Designing a minibinder against the phosphocarrier protein HPr

The target is the phosphocarrier protein HPr from Eubacteriales: MKEFSVTVNSATGLHARPASQLVSEASKFKSDIKLNKGDVSVNGKSIMGVLGLGVLTGDTIRITAEGTDEHEAVNALEALFEAGL

The starting binder is: SNRFLDRLYDEIDAEFQEFIRYLRRQPNYKDELENFNPEGADKDGRFGRIARAFHKARKALVKFENKKDLSEDDERELERILEELKEEIREILQ

Predicted structure:
């Protein structure tokens, strides 16, 4: 299992458009991907889960990937947030 | 940026806010959130159709995000998908 934490810098938080970008990227991988905020953990490949997590600008979330491509998944998702997500 | 797609993303956000207000009043809303999957299946069945409708809307918007020009048929398809999502939410909120 690989993981990282990120503080969300997107001006809208993880609303529909940025959430859709995240879900689309996560969906490229076979790994099980979770987004965690507080005690709630959602499937990173589910738009309902990601939106339901209620991530706002300035929130810190923990992202985990577990599977055969977990390193690639973390690298891609980390890069997505570094690019401005 | 395509103004039609921007409007649809705004409408999806609005529909989700109606749904989440309802969901947060449910006794086990955190369990419901944690059980959503990308293809809409869930253990209760009642939120599965909504989750699938959001999934379908997201996939359609991503598909058209990469097109330079949306045809009238493309826009009609997106509106139909959004109307389907609204219908599923209305059924739950009654």

All structures and effects on binding here are computed predictions, not measurements.

In what direction, if any, would E34→D/F36→I/A51→E in the binder move binding? Result: sharply downward, by prediction. Binder E34 lies against target V40 and S41 and hydrogen-bonds to the S41 backbone; the shorter D34 trades this for a salt bridge with target K34. I36 still touches target M48. In the binder's third helix, E51 swaps alanine's nonpolar contact with M48 for hydrogen bonds to target S46 and the I47 and M48 backbone. Burying a charge there may cost more than those bonds repay.

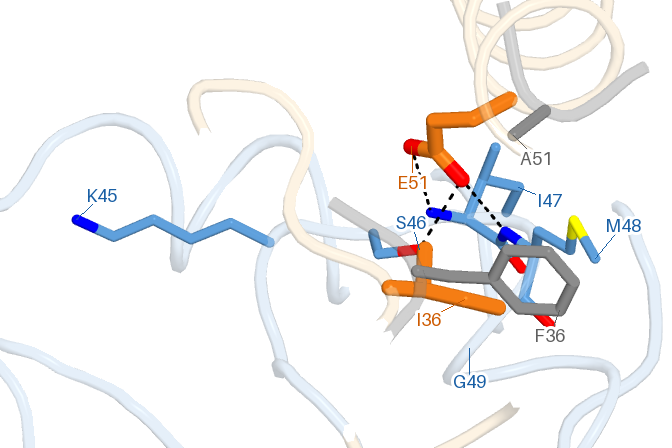
A51→E and F36→I beside target K45 to G49, with old side chains gray, new ones orange and target residues blue. Here and below, any dashes link polar atoms that lie close in one sampled model; the discussion ignores those that don't recur across predictions.

How does Y9→K/I12→W/F54→I look for binding? Result: very poor, with a large predicted loss. In the starting design, still the running best, first-helix residues Y9 and I12 cover target A16, Y9 also meets target R17, and F54 rests on target M48. The variant cannot be placed reliably, so its contacts are unknown. A lysine near R17 and a bulky tryptophan against A16 are both plausible liabilities.

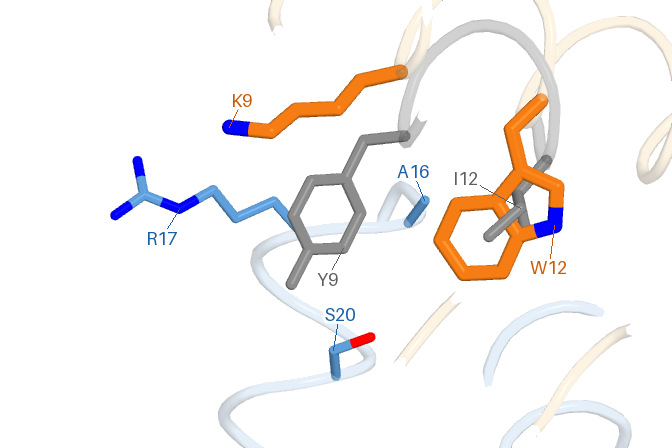
Y9→K and I12→W near target A16, R17 and S20.

Does the L33→F/E34→F/E65→Q variant bind more tightly than the running best? Result: no, predicted binding is weaker. The phenylalanines in the binder's second helix add nonpolar contacts, F33 with target M48 and F34 with target V42 and G52. But the bond to the target S41 backbone goes, as does binder K30's salt bridge with target D39, and neutral Q65 only grazes target R17 where E65 formed a salt bridge. Extra hydrophobic surface seems a poor exchange for these pairings.

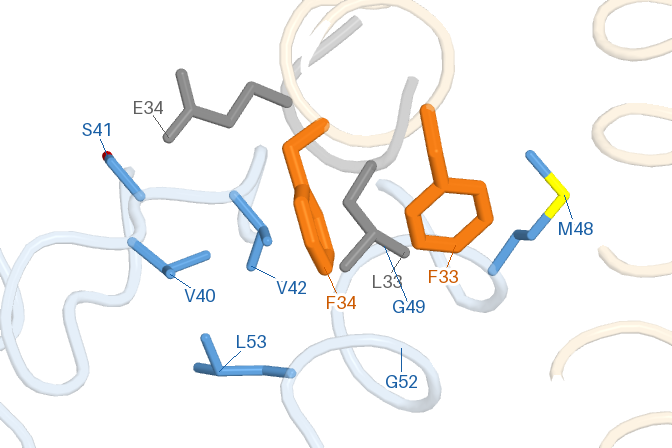
E34→F and L33→F near target V40, S41, V42, M48 and G52.

Is L5→Q/F36→N/I50→L bad news for binding? Result: yes, predicted binding suffers badly. Binder position 5 stays marginal to target R17, and L50 gains contact with target M48. In the loop, N36 gives up phenylalanine's hold on M48 for a hydrogen bond to target S46. With other contacts gained elsewhere, the interface does not readily explain so large a drop.

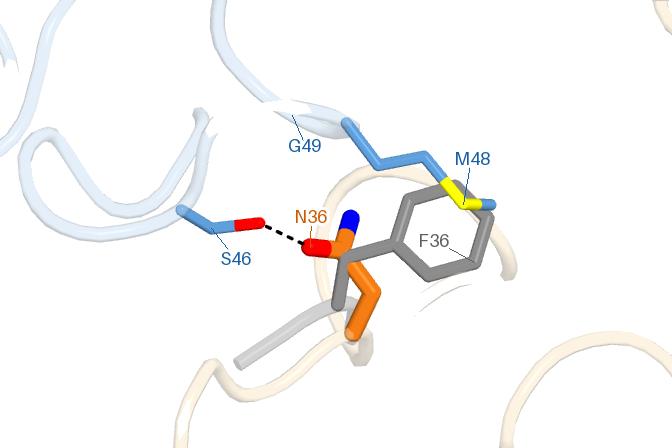
F36→N beside target S46, M48 and G49.

What would D6→E/K30→F/E34→W do to complex formation? Result: it is predicted to be strongly disfavored. Binder D6 and K30 form salt bridges with target R17 and D39, while E34 bonds to the target S41 backbone. No trustworthy arrangement emerges for the variant. E6 keeps its charge, so suspicion falls more on the two aromatic rings, which replace the second helix's charged groups.

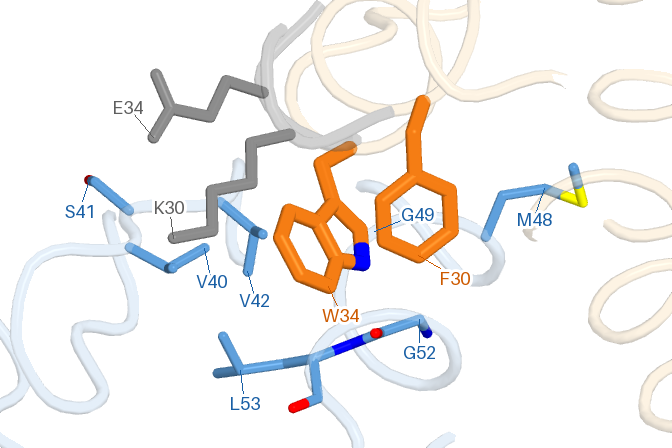
E34→W and K30→F near target V40, S41, V42 and G52.

How does D6→T/D13→E/K30→I change binding? Result: it severely erodes predicted binding. Again the model finds no dependable complex. T6 and I30 cannot make the salt bridges to target R17 and D39. Binder D13 hydrogen-bonds to the backbone of target A16, and glutamate's extra carbon could spoil that geometry, though the three effects cannot be separated.

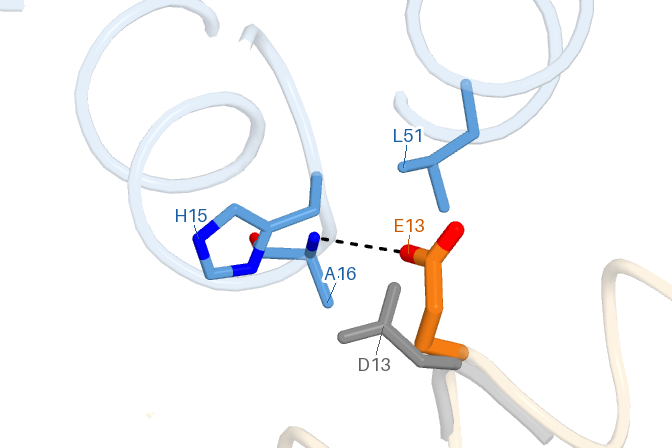
D13→E near target H15, A16 and L51.

Which way, if at all, would F36→Q/H55→E/N66→R shift binding? Result: upward in the prediction, and this becomes the running best. Binder Q36 keeps contact with target M48, and its backbone can hydrogen-bond to target N43. E55 settles against target I47, which histidine hardly reached, while position 66 has no lasting contact before or after. Glutamine and glutamate may suit this rim by offering carbon stems to the nonpolar patch while ending in polar groups.

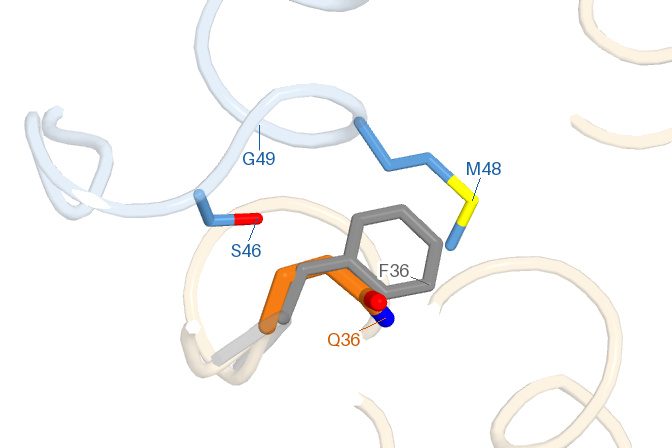
F36→Q beside target S46, M48 and G49.

What is the outlook for binding with Y9→V/F19→I/E65→G? Result: poor; modelled binding deteriorates. Binder V9 still meets target R17 but no longer covers target A16, and binder I12 loses A16 too. I19 falls short of target M48, which phenylalanine reached, and G65 abandons the salt bridge with R17. A new bond from binder Y29 to the target G52 backbone apparently cannot offset the thinner coverage around A16 and R17.

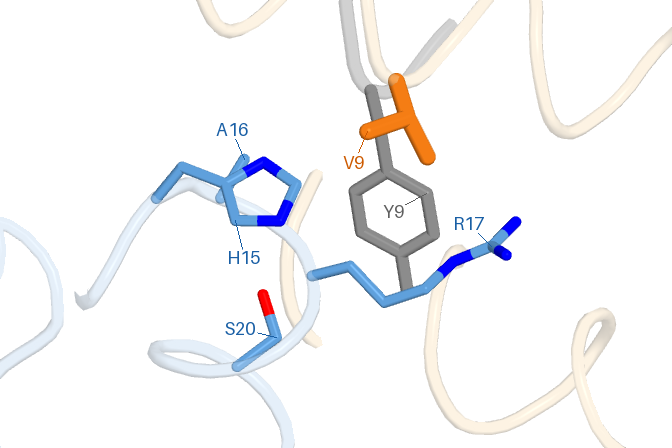
Y9→V near target H15, A16, R17 and S20.

Does I12→M/R58→A/E65→D give tighter binding than the running best? Result: yes, it is predicted to bind more tightly, and all three mutations are carried forward. Flexible binder M12 keeps target A16 and reaches target I47 as well. D65 preserves the salt bridge with target R17. A58 retains I47 but sheds arginine's contacts with target S20, V23 and S24, including a hydrogen bond. Perhaps a small residue lets the third helix sit more comfortably, though no mutation can take sole credit.

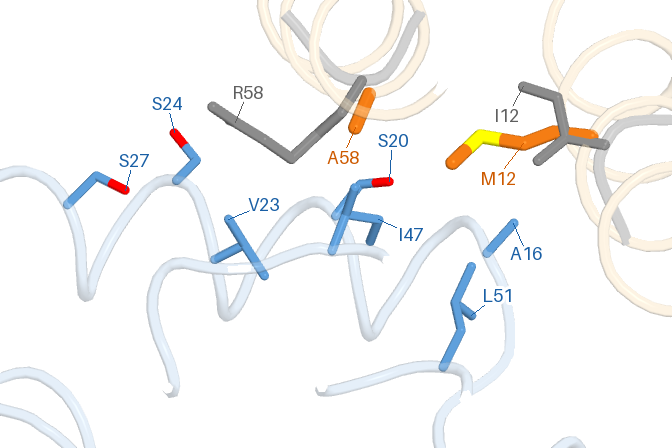
R58→A and I12→M near target A16, S20, V23, S24 and I47.

Should we worry about N2→H/D6→L/A58→S? Result: no, predicted binding is about the same, and the running best stands. Binder position 2 remains peripheral. L6 leans on target R17 in place of a salt bridge, and S58 keeps target I47 while hydrogen-bonding to target S20. This suggests that D6's charge is dispensable and that another small residue fits at 58.

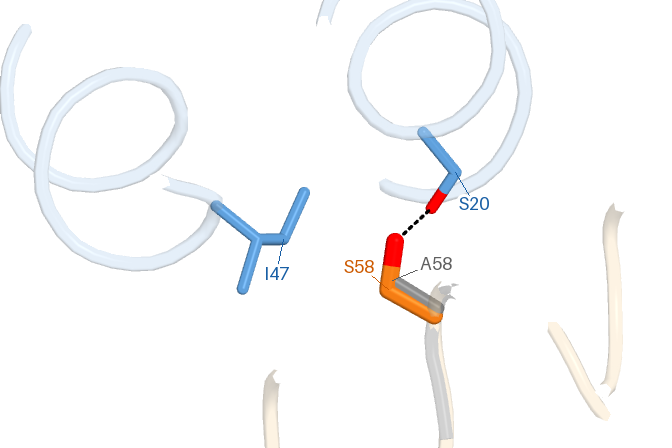
A58→S beside target S20 and I47.

How would complex formation fare with F16→I/F54→V/D65→Q? Result: it is predicted to be heavily disfavored. Binder F16 spans target M48, L51 and G52, whereas I16 reaches only L51. V54 touches target I47 and M48, but binder M12 loses I47. Q65 reduces the salt bridge with target R17 to a hydrogen bond. Smaller branched side chains probably cover this hydrophobic patch less well than broad rings do.

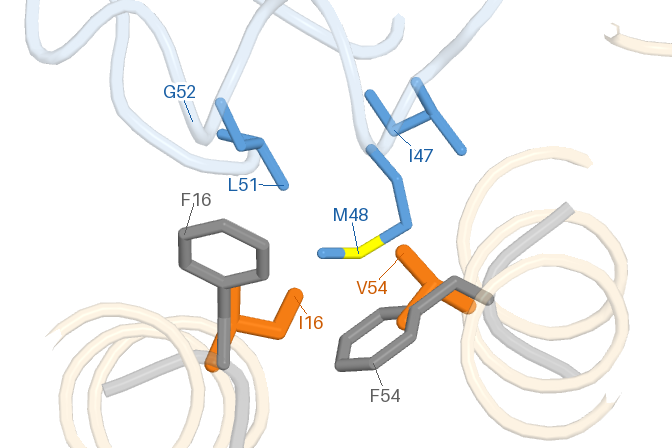
F16→I and F54→V near target I47, M48, L51 and G52.

What does D6→S/Q36→K/N37→M do to binding? Result: it leaves computed binding roughly as is, and is not adopted. Binder S6 hydrogen-bonds to target R17, again suggesting that a salt bridge is optional here. K36 lets go of target N43 and M48, but neighboring M37 picks up M48, possibly compensating.

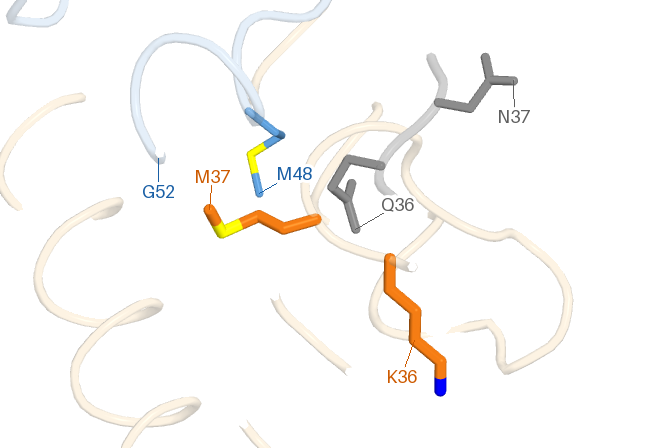
N37→M and Q36→K near target M48 and G52, with the old binder laid onto the new pose.

Where would F16→R/L33→I/E55→R take binding? Result: far downward, the model predicts. Binder R16 keeps only target L51, losing M48 and G52 and bringing a charge to a nonpolar surface. R55 scarcely meets target I47, where glutamate made contact and could accept a backbone hydrogen bond. I33 adds target V40 and V42 to its G52 contact, so the arginines are the likelier culprits.

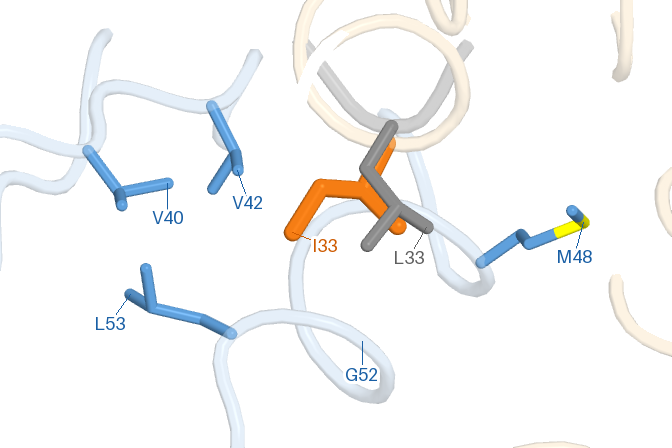
L33→I near target V40, V42, M48, G52 and L53.

How do the prospects for binding look with Q36→N/A51→W/D65→Y? Result: very poor, with a steep predicted decline. The variant has no reliable placement on the target. Binder A51 sits against target M48, where tryptophan probably lacks room. Y65 cannot form aspartate's salt bridge with target R17, and N36 may be too short to touch M48 as glutamine does.

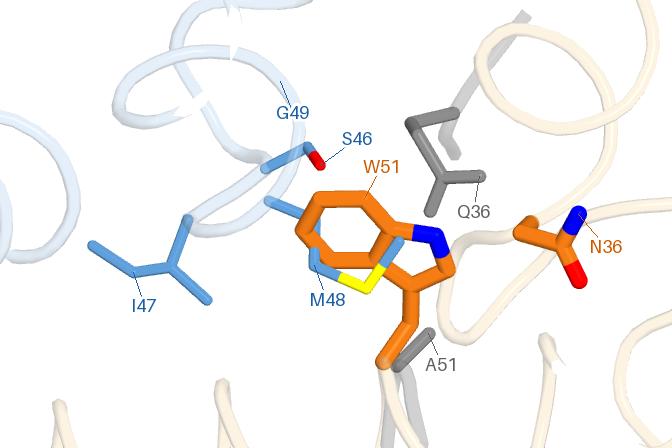
Q36→N and A51→W near target S46 to G49, with the variant laid onto the earlier design's pose.

Does the F19→I/R66→W/D69→R variant hold the target more tightly than the running best? Result: yes, predicted binding is tighter, and it takes over as the running best. None of the new side chains makes a lasting target contact, and I19 gives up target M48. Replacing binder R66 removes a positive charge near target K28, which may relieve repulsion. Meanwhile binder Y29 bonds to the target G52 backbone, and binder L33 gains target V42 and G49. The benefit looks indirect, and since F19→I also appeared in a losing trial, it is not a sure gain by itself.

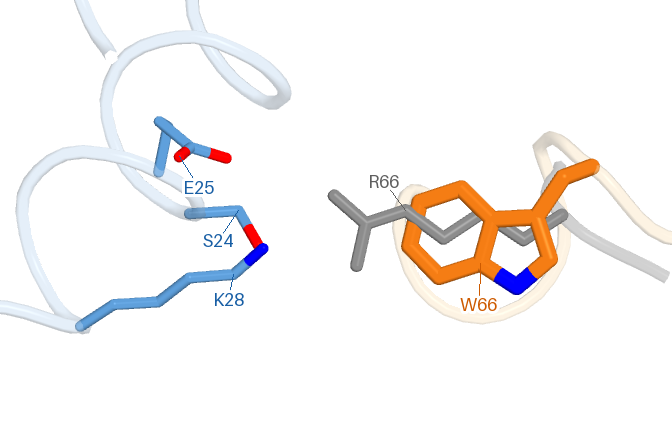
R66→W near target S24, E25 and K28.

Does I20→M/E34→G/D73→E spell trouble for binding? Result: yes, modelled binding suffers. Binder positions 20 and 73 make no steady contact either way. G34 loses target V40 and the S41 backbone bond, and nearby binder Y29, K30 and L33 lose target G52, D39 and V42, respectively. Glycine may loosen the second helix, although M20 could also contribute.

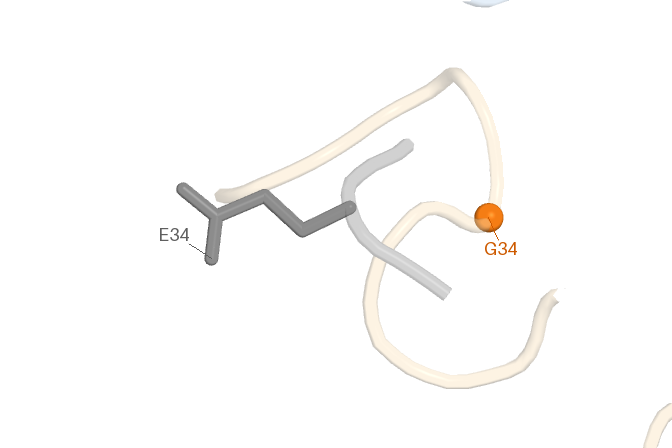
E34→G, with the old binder laid onto the new pose and no target residue close enough to draw.

What is the forecast for complex formation with I20→M/A41→I/W66→R? Result: it is predicted to be disfavored. Binder M20 and I41 stay clear of the target, like their predecessors, while R66 restores the positive charge near target K28. The same Y29, K30 and L33 contacts vanish as in the previous trial. Their shared mutation, I20→M, may therefore disturb the second helix from within the binder, but it is never tested alone.

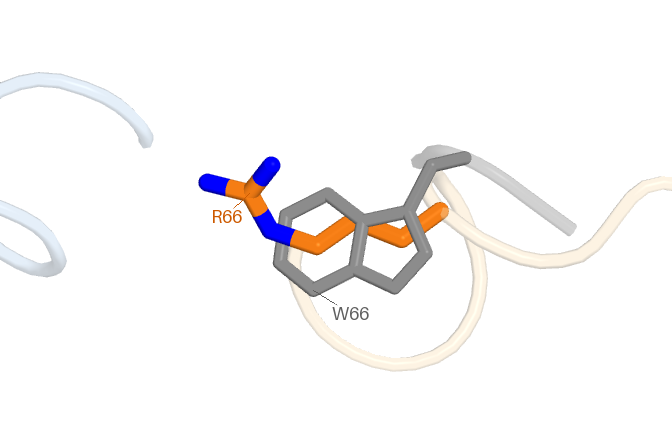
W66→R, with no target residue close enough to draw.

Briefly, how does E34→K/E55→W/A58→L affect binding? Result: it greatly erodes predicted binding. Binder W55 spreads across target S20, V23, S24 and I47, and L58 adds S20. Yet binder M12 loses target A16 and I47, K34 makes none of glutamate's contacts, and binder Y29 loses target G52. The added bulk may wedge the third helix against the target at the other helices' expense.

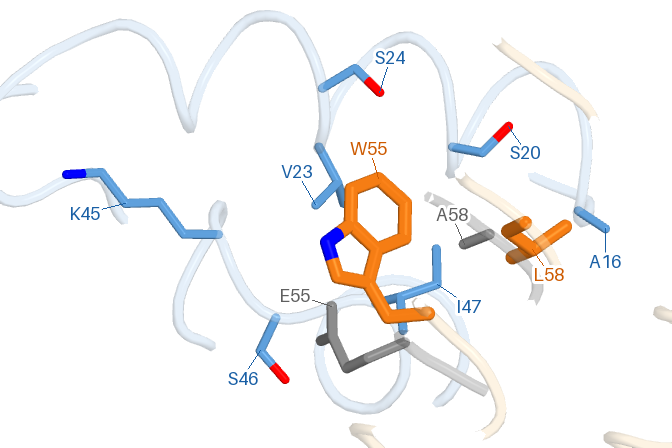
E55→W and A58→L near target S20, V23, S24 and I47.

The best design overall carries I12→M/F19→I/F36→Q/H55→E/R58→A/E65→D/N66→W/D69→R. It has a confidently modelled interface and is predicted to bind far better than the start: SNRFLDRLYDEMDAEFQEIIRYLRRQPNYKDELENQNPEGADKDGRFGRIARAFEKAAKALVKFDWKKRLSEDDERELERILEELKEEIREILQ

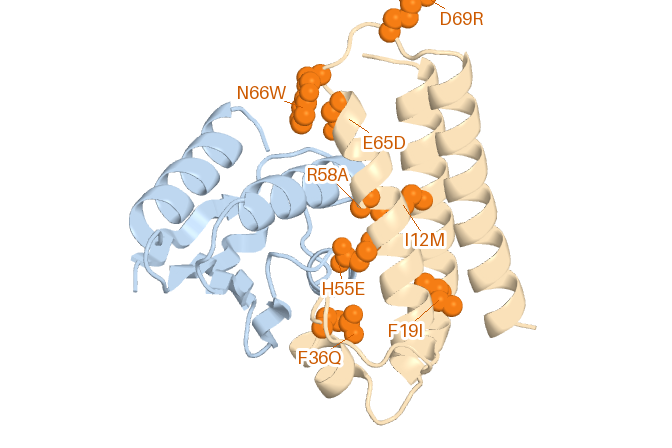
The final complex, with the target pale blue, the binder pale orange and side chains that differ from the start as orange spheres.

So what does HPr want from a binder? Mutations came in groups, so each preference is an inference, but the predictions favor close nonpolar coverage of target I47, M48, L51 and G52. That means aromatic rings at binder 16 and 54, a flexible methionine at 12, and small residues at 51 and 58. Binder Y9 covers target A16 and R17, while Q36 and E55 line the rim of the patch.

Around this core, the predictions favor specific polar partners: an acid at binder 65 for target R17, D13 for target H15 and the A16 backbone, K30 for target D39, and E34 for the target S41 backbone. Binder Y29 and L33 complete the contact around target G52. Positions 6 and 36 tolerate some substitutions.

The predictions argue against shrinking the central aromatics, placing charges at 16 or 51, crowding 51, 55 or 58, replacing E34, and neutralizing 65. A positive charge near target K28 may also be best avoided. Above all, they favor keeping the binder's helices seated together over adding contacts at any one spot.